The target is bacterial cytochrome c oxidase subunit II, possibly a single domain of it.

Target sequence: MKRRAFLALLVASAAWADEPAPRVIPISARKFEFSPAELELKLGEPVVLELTTEDVHMGFDAPALGLHADILPGRVARVPFTPDKPGSFEFACDVFCGSGHEEMSGVIKVRS

Starting nanobody, numbered sequentially rather than by an antibody scheme: EVQLVESGGGLVQAGGSLRLSCVASGIINDDNIIAWYRQPPGNERDWVATITGSETFYADSVKGRFTVSRDNAKNTLYLQMNSLEPEDTATYYCWDKPSRIWGQGTLVTVSS

The predicted pose of the binder on its target:
């Protein structure tokens, strides 16, 4: 009974010790830009985007990657994601934030 | 499909109060993000307040004076405006994020 429990514990510990924590990428939004506006990621690299706004209700939409979040003052929006295809993928603010709204965008580059 | 109709605007003296209503027709989920915006004469639309679920968020210029609320049984969003100032003079709009639909607006004029 204890030998089976010890064996299972050792296998589980070894497997979990090899998994990396996701890379945390802070992105701040303000009228009318994201900072950073360009990200470089690796294919298969788990990340968490941590989105904040400095002024008003903003959005984050990267439709080719299936990513979406609302960014509200005083809150951190967390978007976990693991890139599964290489390329360049546009993201944009999808909440009206003023006259520069239509130009508020960035790029996620995923390299193999 | 959502349609939004604002009402409750009018002429009020500084220091007064008004309550605006935004009635939605169509299907609204509890997860809908609905916001109030305002457009002062000769200016762009500015964000005022957002309600998502039971949480509320406000622009600094209205915090403490304005309160947003929702009555899901009536498909209605409210904006309670207290301690009105002449700078609050604007056309007020509600906006539904999933549909990206604006209402027609309701004019609030605050006289000194």
């Amino acid at each position: 009974m204890k030998r089976r429990a010890f064996l299972a514990l050792l296998v589980a510990s070894a497997a979990w010790a090899d998994e990396p924590a996701p890379r945390v990428i802070p992105i701040s939004a303000r009228k009318f830009e994201f900072s950073p506006a360009e990200l470089e990621l690796k294919l298969g690299e788990p990340v968490v985007l941590e989105l904040t706004t400095e002024d008003v209700h903003m959005g984050f939409d990267a439709p080719a990657l299936g990513l979406h979040a609302d960014i509200l003052p005083g809150r951190v929006a967390r978007v976990p994601f693991t890139p599964d295809k290489p390329g360049s993928f546009e993201f944009a603010c999808d909440v009206f934030c003023g006259s520069g709204h239509e130009e508020m965008s960035g790029v996620i580059k995923v390299r193999s | 499909e959502v349609q939004l109709v604002e009402s409750g605007g009018g002429l009020v003296q500084a220091g007064g109060s008004l309550r605006l209503s935004c009635v939605a027709s169509g299907i609204i989920n509890d997860d809908n993000i609905i916001a109030w915006y305002r457009q002062p004469p000769g200016n762009e639309r500015d964000w005022v307040a957002t309600i998502t679920g039971s949480e509320t968020f406000y622009a600094d210029s209205v915090k403490g004076r304005f309160t947003v609320s929702r009555d899901n049984a009536k498909n209605t969003l409210y904006l309670q405006m207290n301690s009105l100032e002449p700078e609050d003079t604007a056309t007020y709009y509600c906006w539904d994020k999933p549909s990206r639909i604006w209402g027609q607006g309701t004019l609030v004029t605050v006289s000194s």

All structures and binding effects described here are computed, not measured.

The first variant, T52K/F57Y, alters the binder's CDR2, where T52 grazes target L72 and F57 packs against target L72 and R75. Grafting it onto the starting design, the initial baseline, leaves the predicted grip about the same. K52 forms a salt bridge with target D70, and Y57 keeps the ring's packing while adding a hydrogen bond to R75. These polar contacts may only repay the cost of displacing water, and neither replacement is kept.

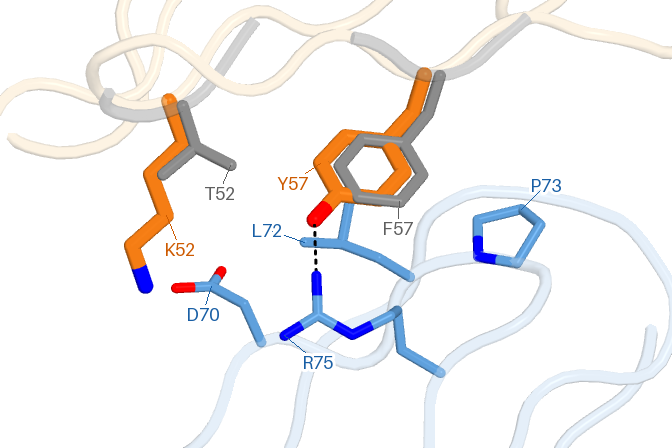
T52K/F57Y near target D70, L72 and R75, with old side chains in gray, new ones in orange and target residues in blue. Here and below, any dashes link polar atoms that lie close in one sampled model; the text follows the consensus of the predictions, so the two can differ.

I33V removes one methylene from a CDR1 residue that packs against target D70. For the binder in complex with the target, this is predicted to enhance affinity. V33 touches the same aspartate, so the contacts do not explain the gain. I33V enters the baseline.

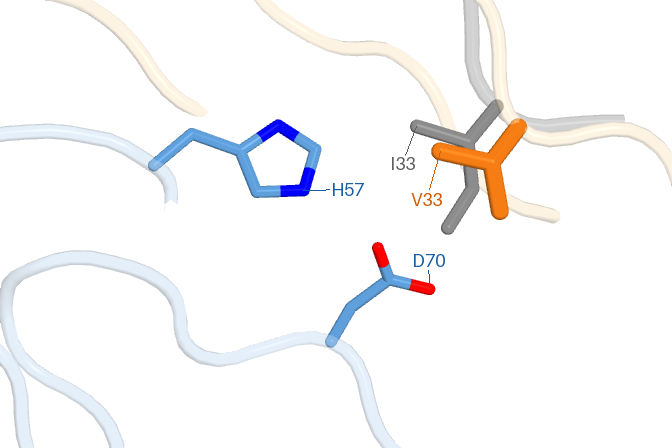
I33V beside target H57 and D70.

F57I/K97L replaces the binder's ring on target L72 and R75 together with a CDR3 lysine that packs on target D70 and V95 and forms salt bridges with D70 and D94. It yields a binder predicted to grip far less firmly than the baseline. No reliable pose emerges. Removing a positive charge between two aspartates is a plausible cause, as is losing the flat ring, and the variant is dropped.

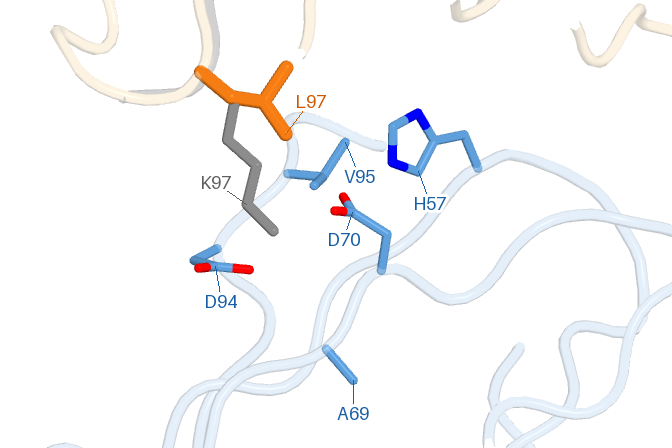
K97L, with the variant laid onto the baseline's pose, near target D70, D94 and V95.

W95H/R100H places two histidines in CDR3, where W95 rests on target V95 and R100 lightly brushes target D61 and D94. This pair pushes predicted binding sharply downward. H95 makes no stable contact, H100 only skims D94, and the binder's framework Y37 loses its packing on target F96. A smaller, more polar ring probably covers this hydrophobic loop poorly, although the change at 100 may contribute. Neither is retained.

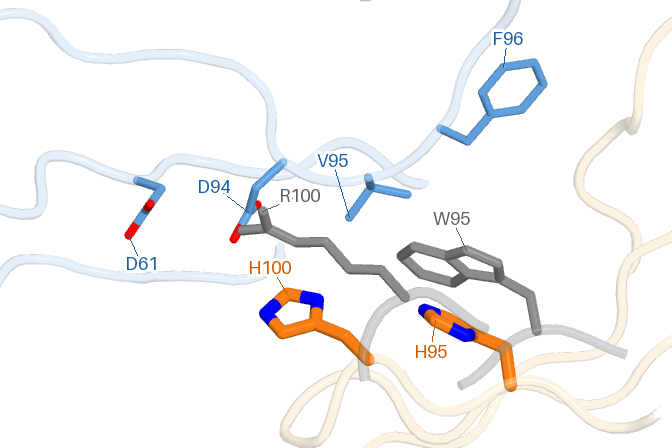
W95H/R100H near target D61, D94, V95 and F96.

In T50Y/F57L, the binder gives up a CDR2 threonine that hydrogen-bonds to target H57 and packs on H57 and L72, along with the phenylalanine on L72 and R75. If both replacements are engineered in, the target is expected to find a much looser partner. The complex cannot be modelled with confidence. Tyrosine may be too bulky at 50, or leucine a poor substitute for the ring. The baseline stands.

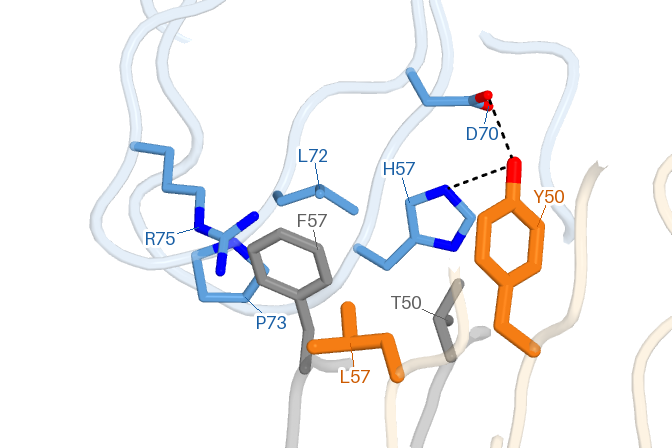
T50Y/F57L near target H57, L72 and R75.

F57Y/K97G adds a hydroxyl to the binder's ring on target L72 and R75 and removes the side chain that bridges target D70 and D94. With these introduced, predicted affinity falls steeply. Y57 still packs as before, but G97 has no lasting contact, and a new salt bridge from the binder's R100 to D94 does not compensate. Since F57Y was tolerated alongside T52K, the missing lysine is the likelier cause. The variant is discarded.

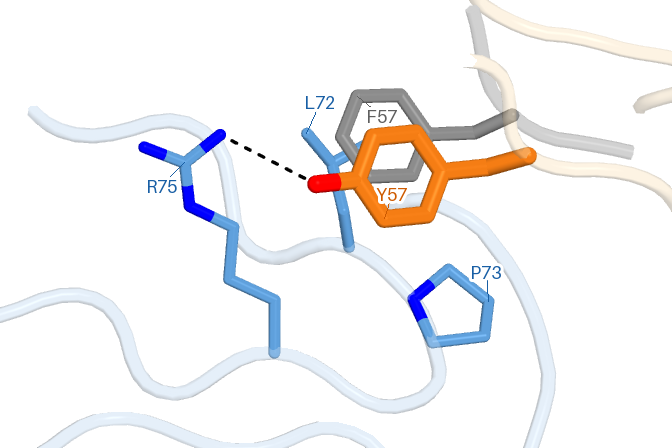
F57Y against target L72, P73 and R75.

T50S takes a methyl group from the binder residue that hydrogen-bonds to target H57 and packs on H57 and L72. Grafting it onto the baseline loosens the predicted grip. S50 preserves the hydrogen bond but loses both packing contacts, and the binder's V33 slips off target D70. The methyl apparently supplies a fit that the hydroxyl alone cannot, so threonine stays.

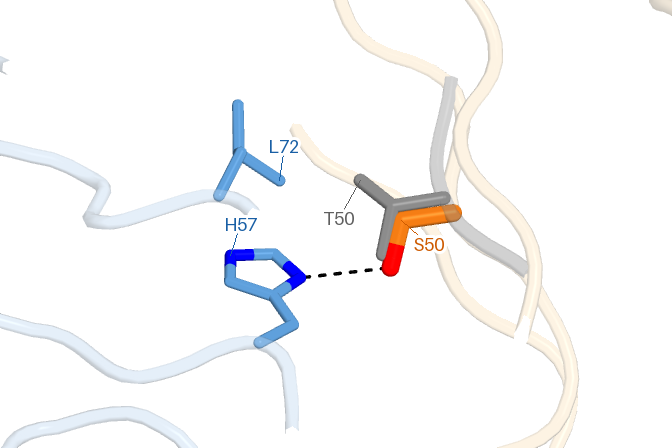
T50S beside target H57 and L72.

T50D puts a carboxylate at the same binder position, where threonine meets target H57 and L72. In the modelled complex, this is a strongly affinity-reducing change. The hydrogen bond to H57 again survives without the packing, and the binder's V33 and K97 both stop packing on target D70, although its D46 gains a salt bridge with target K31. A partly buried negative charge near D70 probably adds to the cost of the lost methyl. T50D is rejected.

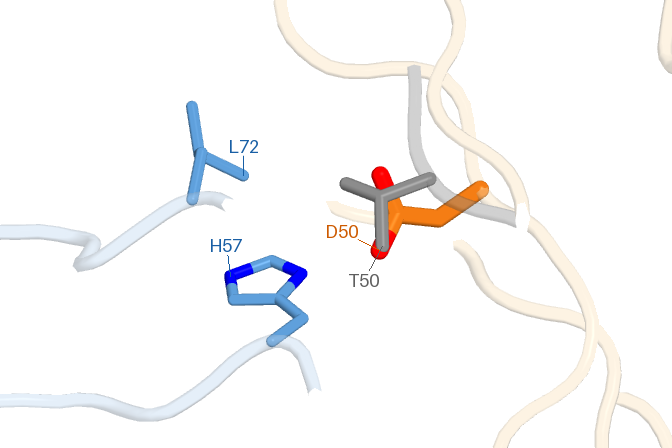
T50D beside target H57 and L72.

K97R/R100K swaps the two basic residues of CDR3, of which K97 engages target D70, D94 and V95 while R100 only grazes target D61 and D94. It yields a binder predicted to grip more firmly than the baseline. R97 keeps the lysine's contacts and adds hydrogen bonds to the backbone of target A69 and D94, while K100 packs on D94 and forms a salt bridge with it. The binder's Y37 leaves target F96. Arginine's extra hydrogen-bond donors and the second charge on D94 could each help, and both replacements are carried forward.

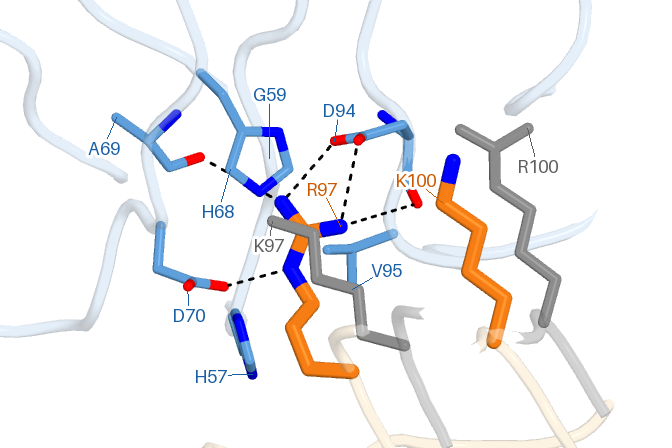
K97R/R100K near target A69, D70, D94 and V95.

T52S/E55D shortens two CDR2 residues, a threonine in marginal contact with target L72 and R75 and a glutamate paired with R75. The pair moves predicted binding essentially nowhere. S52 remains marginal and the binder's D55 keeps the salt bridge, suggesting that charge matters more than reach at 55. The baseline is unchanged.

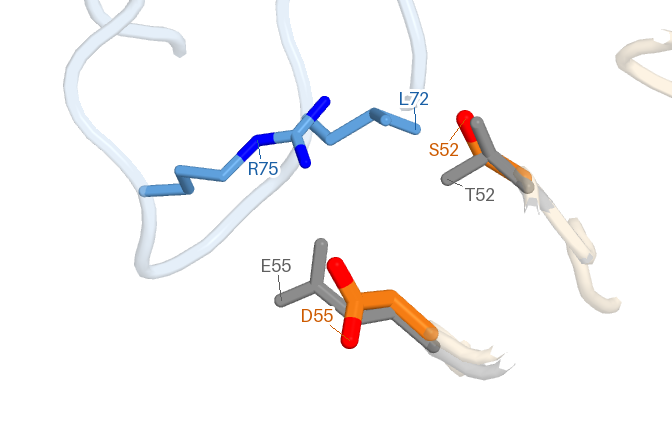
T52S/E55D near target L72 and R75.

F57M exchanges the binder's ring on target L72 and R75 for a flexible chain. If it is engineered in, the target is expected to find a far looser partner. M57 touches the same residues and the binder's Y37 regains target F96, but T50 loses target L72, E44 loses target G98, and R97 loses its hydrogen bond to the D94 backbone. This single replacement suggests that a rigid aromatic face helps seat the whole binder, consistent with the variants containing isoleucine or leucine here. F57 is retained.

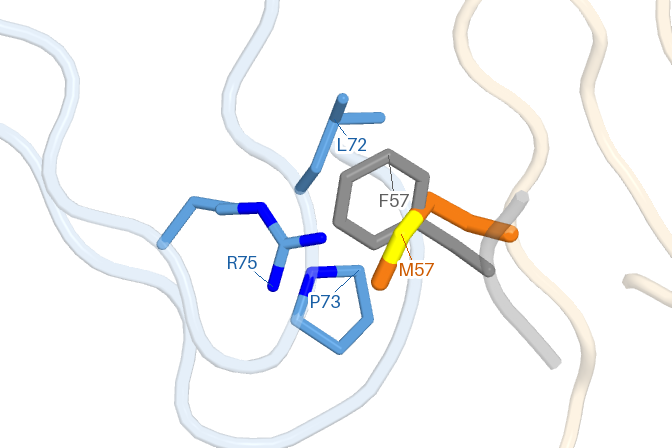
F57M against target L72, P73 and R75.

V33L/T52D alters two binder residues with only glancing contacts, V33 now with target H57 and D70, and T52 with target L72 and R75. With both introduced, predicted affinity rises. L33 packs on H57 and D70, and D52 joins the binder's E55 in pairing with R75. R97 gives up its hydrogen bond to the target's D94 backbone, and K100 its packing on D94. Fuller packing and a second acid at the arginine could each outweigh these losses. The pair becomes part of the baseline.

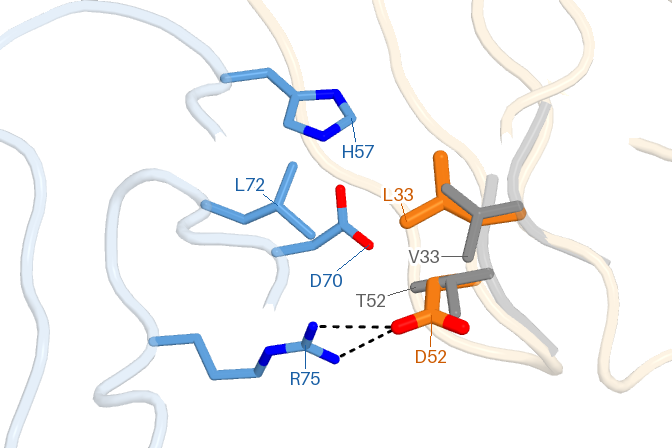
V33L/T52D near target H57, D70, L72 and R75.

L33I/D52Y replaces the binder's leucine on target H57 and D70 and its aspartate paired with target R75. Grafting the two onto the baseline weakens the predicted grip. I33 reaches only D70, and Y52 packs on target L72 and R75 in place of the salt bridge. Either the lost histidine contact or the lost charge could be responsible, and the variant is set aside.

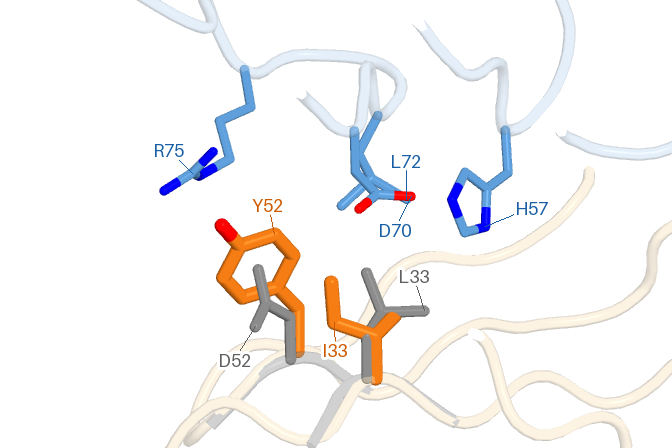
L33I/D52Y near target H57, D70, L72 and R75.

L33F/K100M enlarges the binder residue on target H57 and D70 and neutralizes the lysine that pairs with target D94. For the complex, this is computed to reduce affinity greatly. F33 touches only D70, and M100 packs on D94 with no salt bridge. Elsewhere, the binder's Y37 and W102 gain target F96, R97 hydrogen-bonds to target H68, and E44 loses target G98. The shifts suggest a reseated binder, whether from the bulky ring or the missing charge. Neither replacement is adopted.

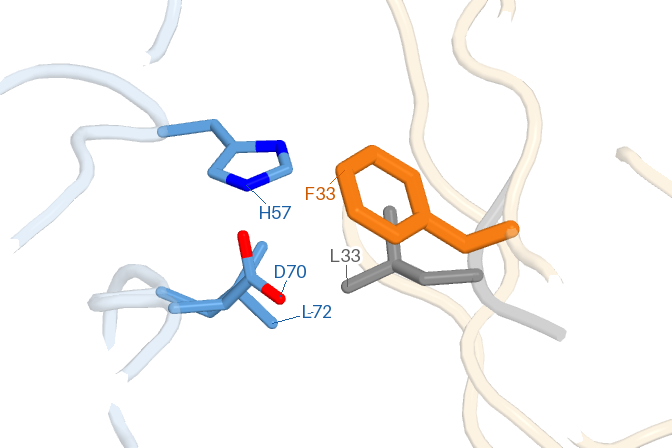
L33F beside target H57, D70 and L72.

L33R/E55D puts a charge in place of the binder's leucine on target H57 and D70 and shortens the glutamate paired with target R75. It yields a binder expected to hold the target much less firmly than the baseline. The binder's D55 keeps its salt bridge, but R33 finds no steady partner despite the nearby D70. Because E55D was tolerated earlier, the arginine is the probable cause, perhaps being too long and polar for this site. The variant is dropped.

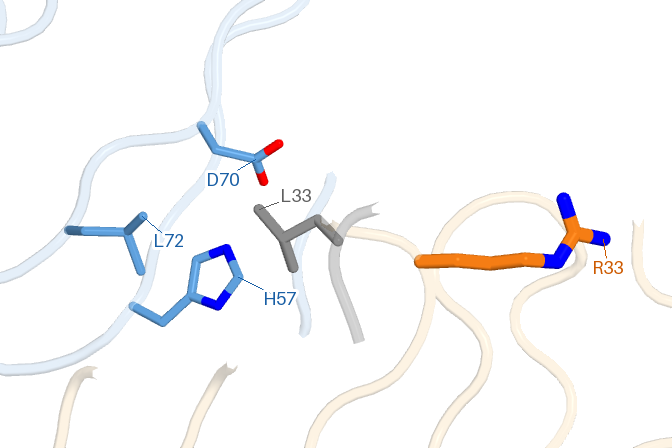
L33R near target H57, D70 and L72.

L33I/S99T changes the branching of the binder residue on target H57 and D70 and adds a methyl to a CDR3 serine with no stable target contact. Predicted binding moves neither clearly up nor down. I33 packs on D70 alone, and T99 also makes no steady contact. The H57 contact thus seems dispensable, which points to D52Y as the likelier source of the loss in L33I/D52Y. The baseline keeps L33 and S99.

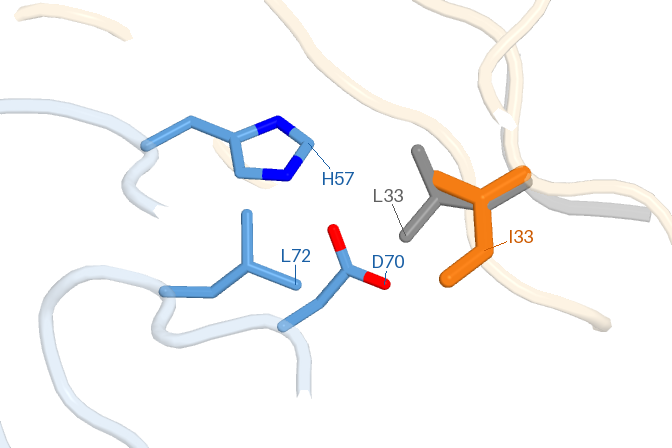
L33I beside target H57, D70 and L72.

D52W/E55K replaces both binder acids that form salt bridges with target R75. If it is engineered in, the target is predicted to find a much looser partner. W52 packs on target D70, L72 and R75, while K55 brings a positive charge close to the arginine. The added surface apparently cannot offset turning attraction into repulsion, and the variant is not kept.

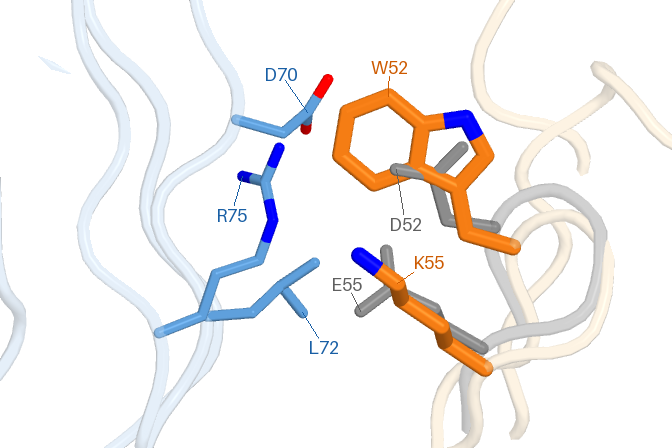
D52W/E55K near target D70, L72 and R75.

The best design overall carries I33L/T52D/K97R/R100K relative to the start. It is predicted to bind far better than the starting nanobody, and its interface is modelled with confidence.

Final sequence: EVQLVESGGGLVQAGGSLRLSCVASGIINDDNLIAWYRQPPGNERDWVATIDGSETFYADSVKGRFTVSRDNAKNTLYLQMNSLEPEDTATYYCWDRPSKIWGQGTLVTVSS

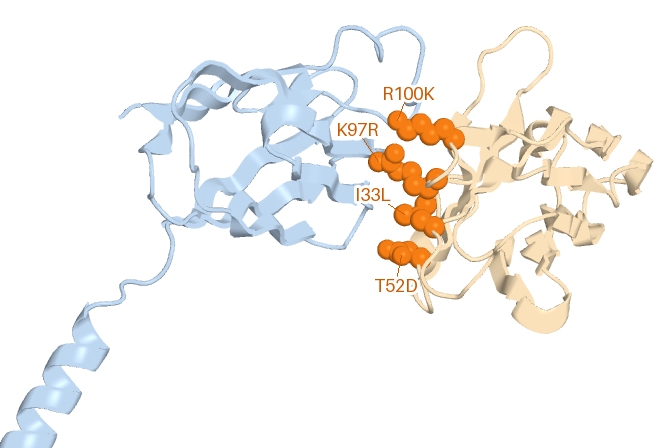
The final complex, with the target in pale blue, the binder in pale orange and side chains that differ from the start as orange spheres.

For this target, the predictions favor complementary charges on either side of a closely packed center. Target D70 and D94 call for basic residues in CDR3, with R97 and K100 the best pairing tried. Target R75 favors acids in CDR2, with aspartate at binder position 52 and either glutamate or aspartate at 55. Between them, target H57 and L72 suit threonine at 50, which both hydrogen-bonds and packs, while L72 and R75 suit an aromatic ring at 57. Position 33 accommodates valine, leucine or isoleucine, and tryptophan at 95 covers target V95. The framework adds contacts never varied here: W47 on target V56, H57 and P73, R45 on target F96, and E44 on target G98 and S99.

The predictions disfavor serine or aspartate at binder position 50 and methionine at 57. On the less direct evidence of paired replacements, they also argue against tyrosine at 50, other non-aromatic residues at 57, phenylalanine or arginine at 33, histidine at 95, loss of positive charge at 97 or 100, and large rings at 52 or a positive charge at 55.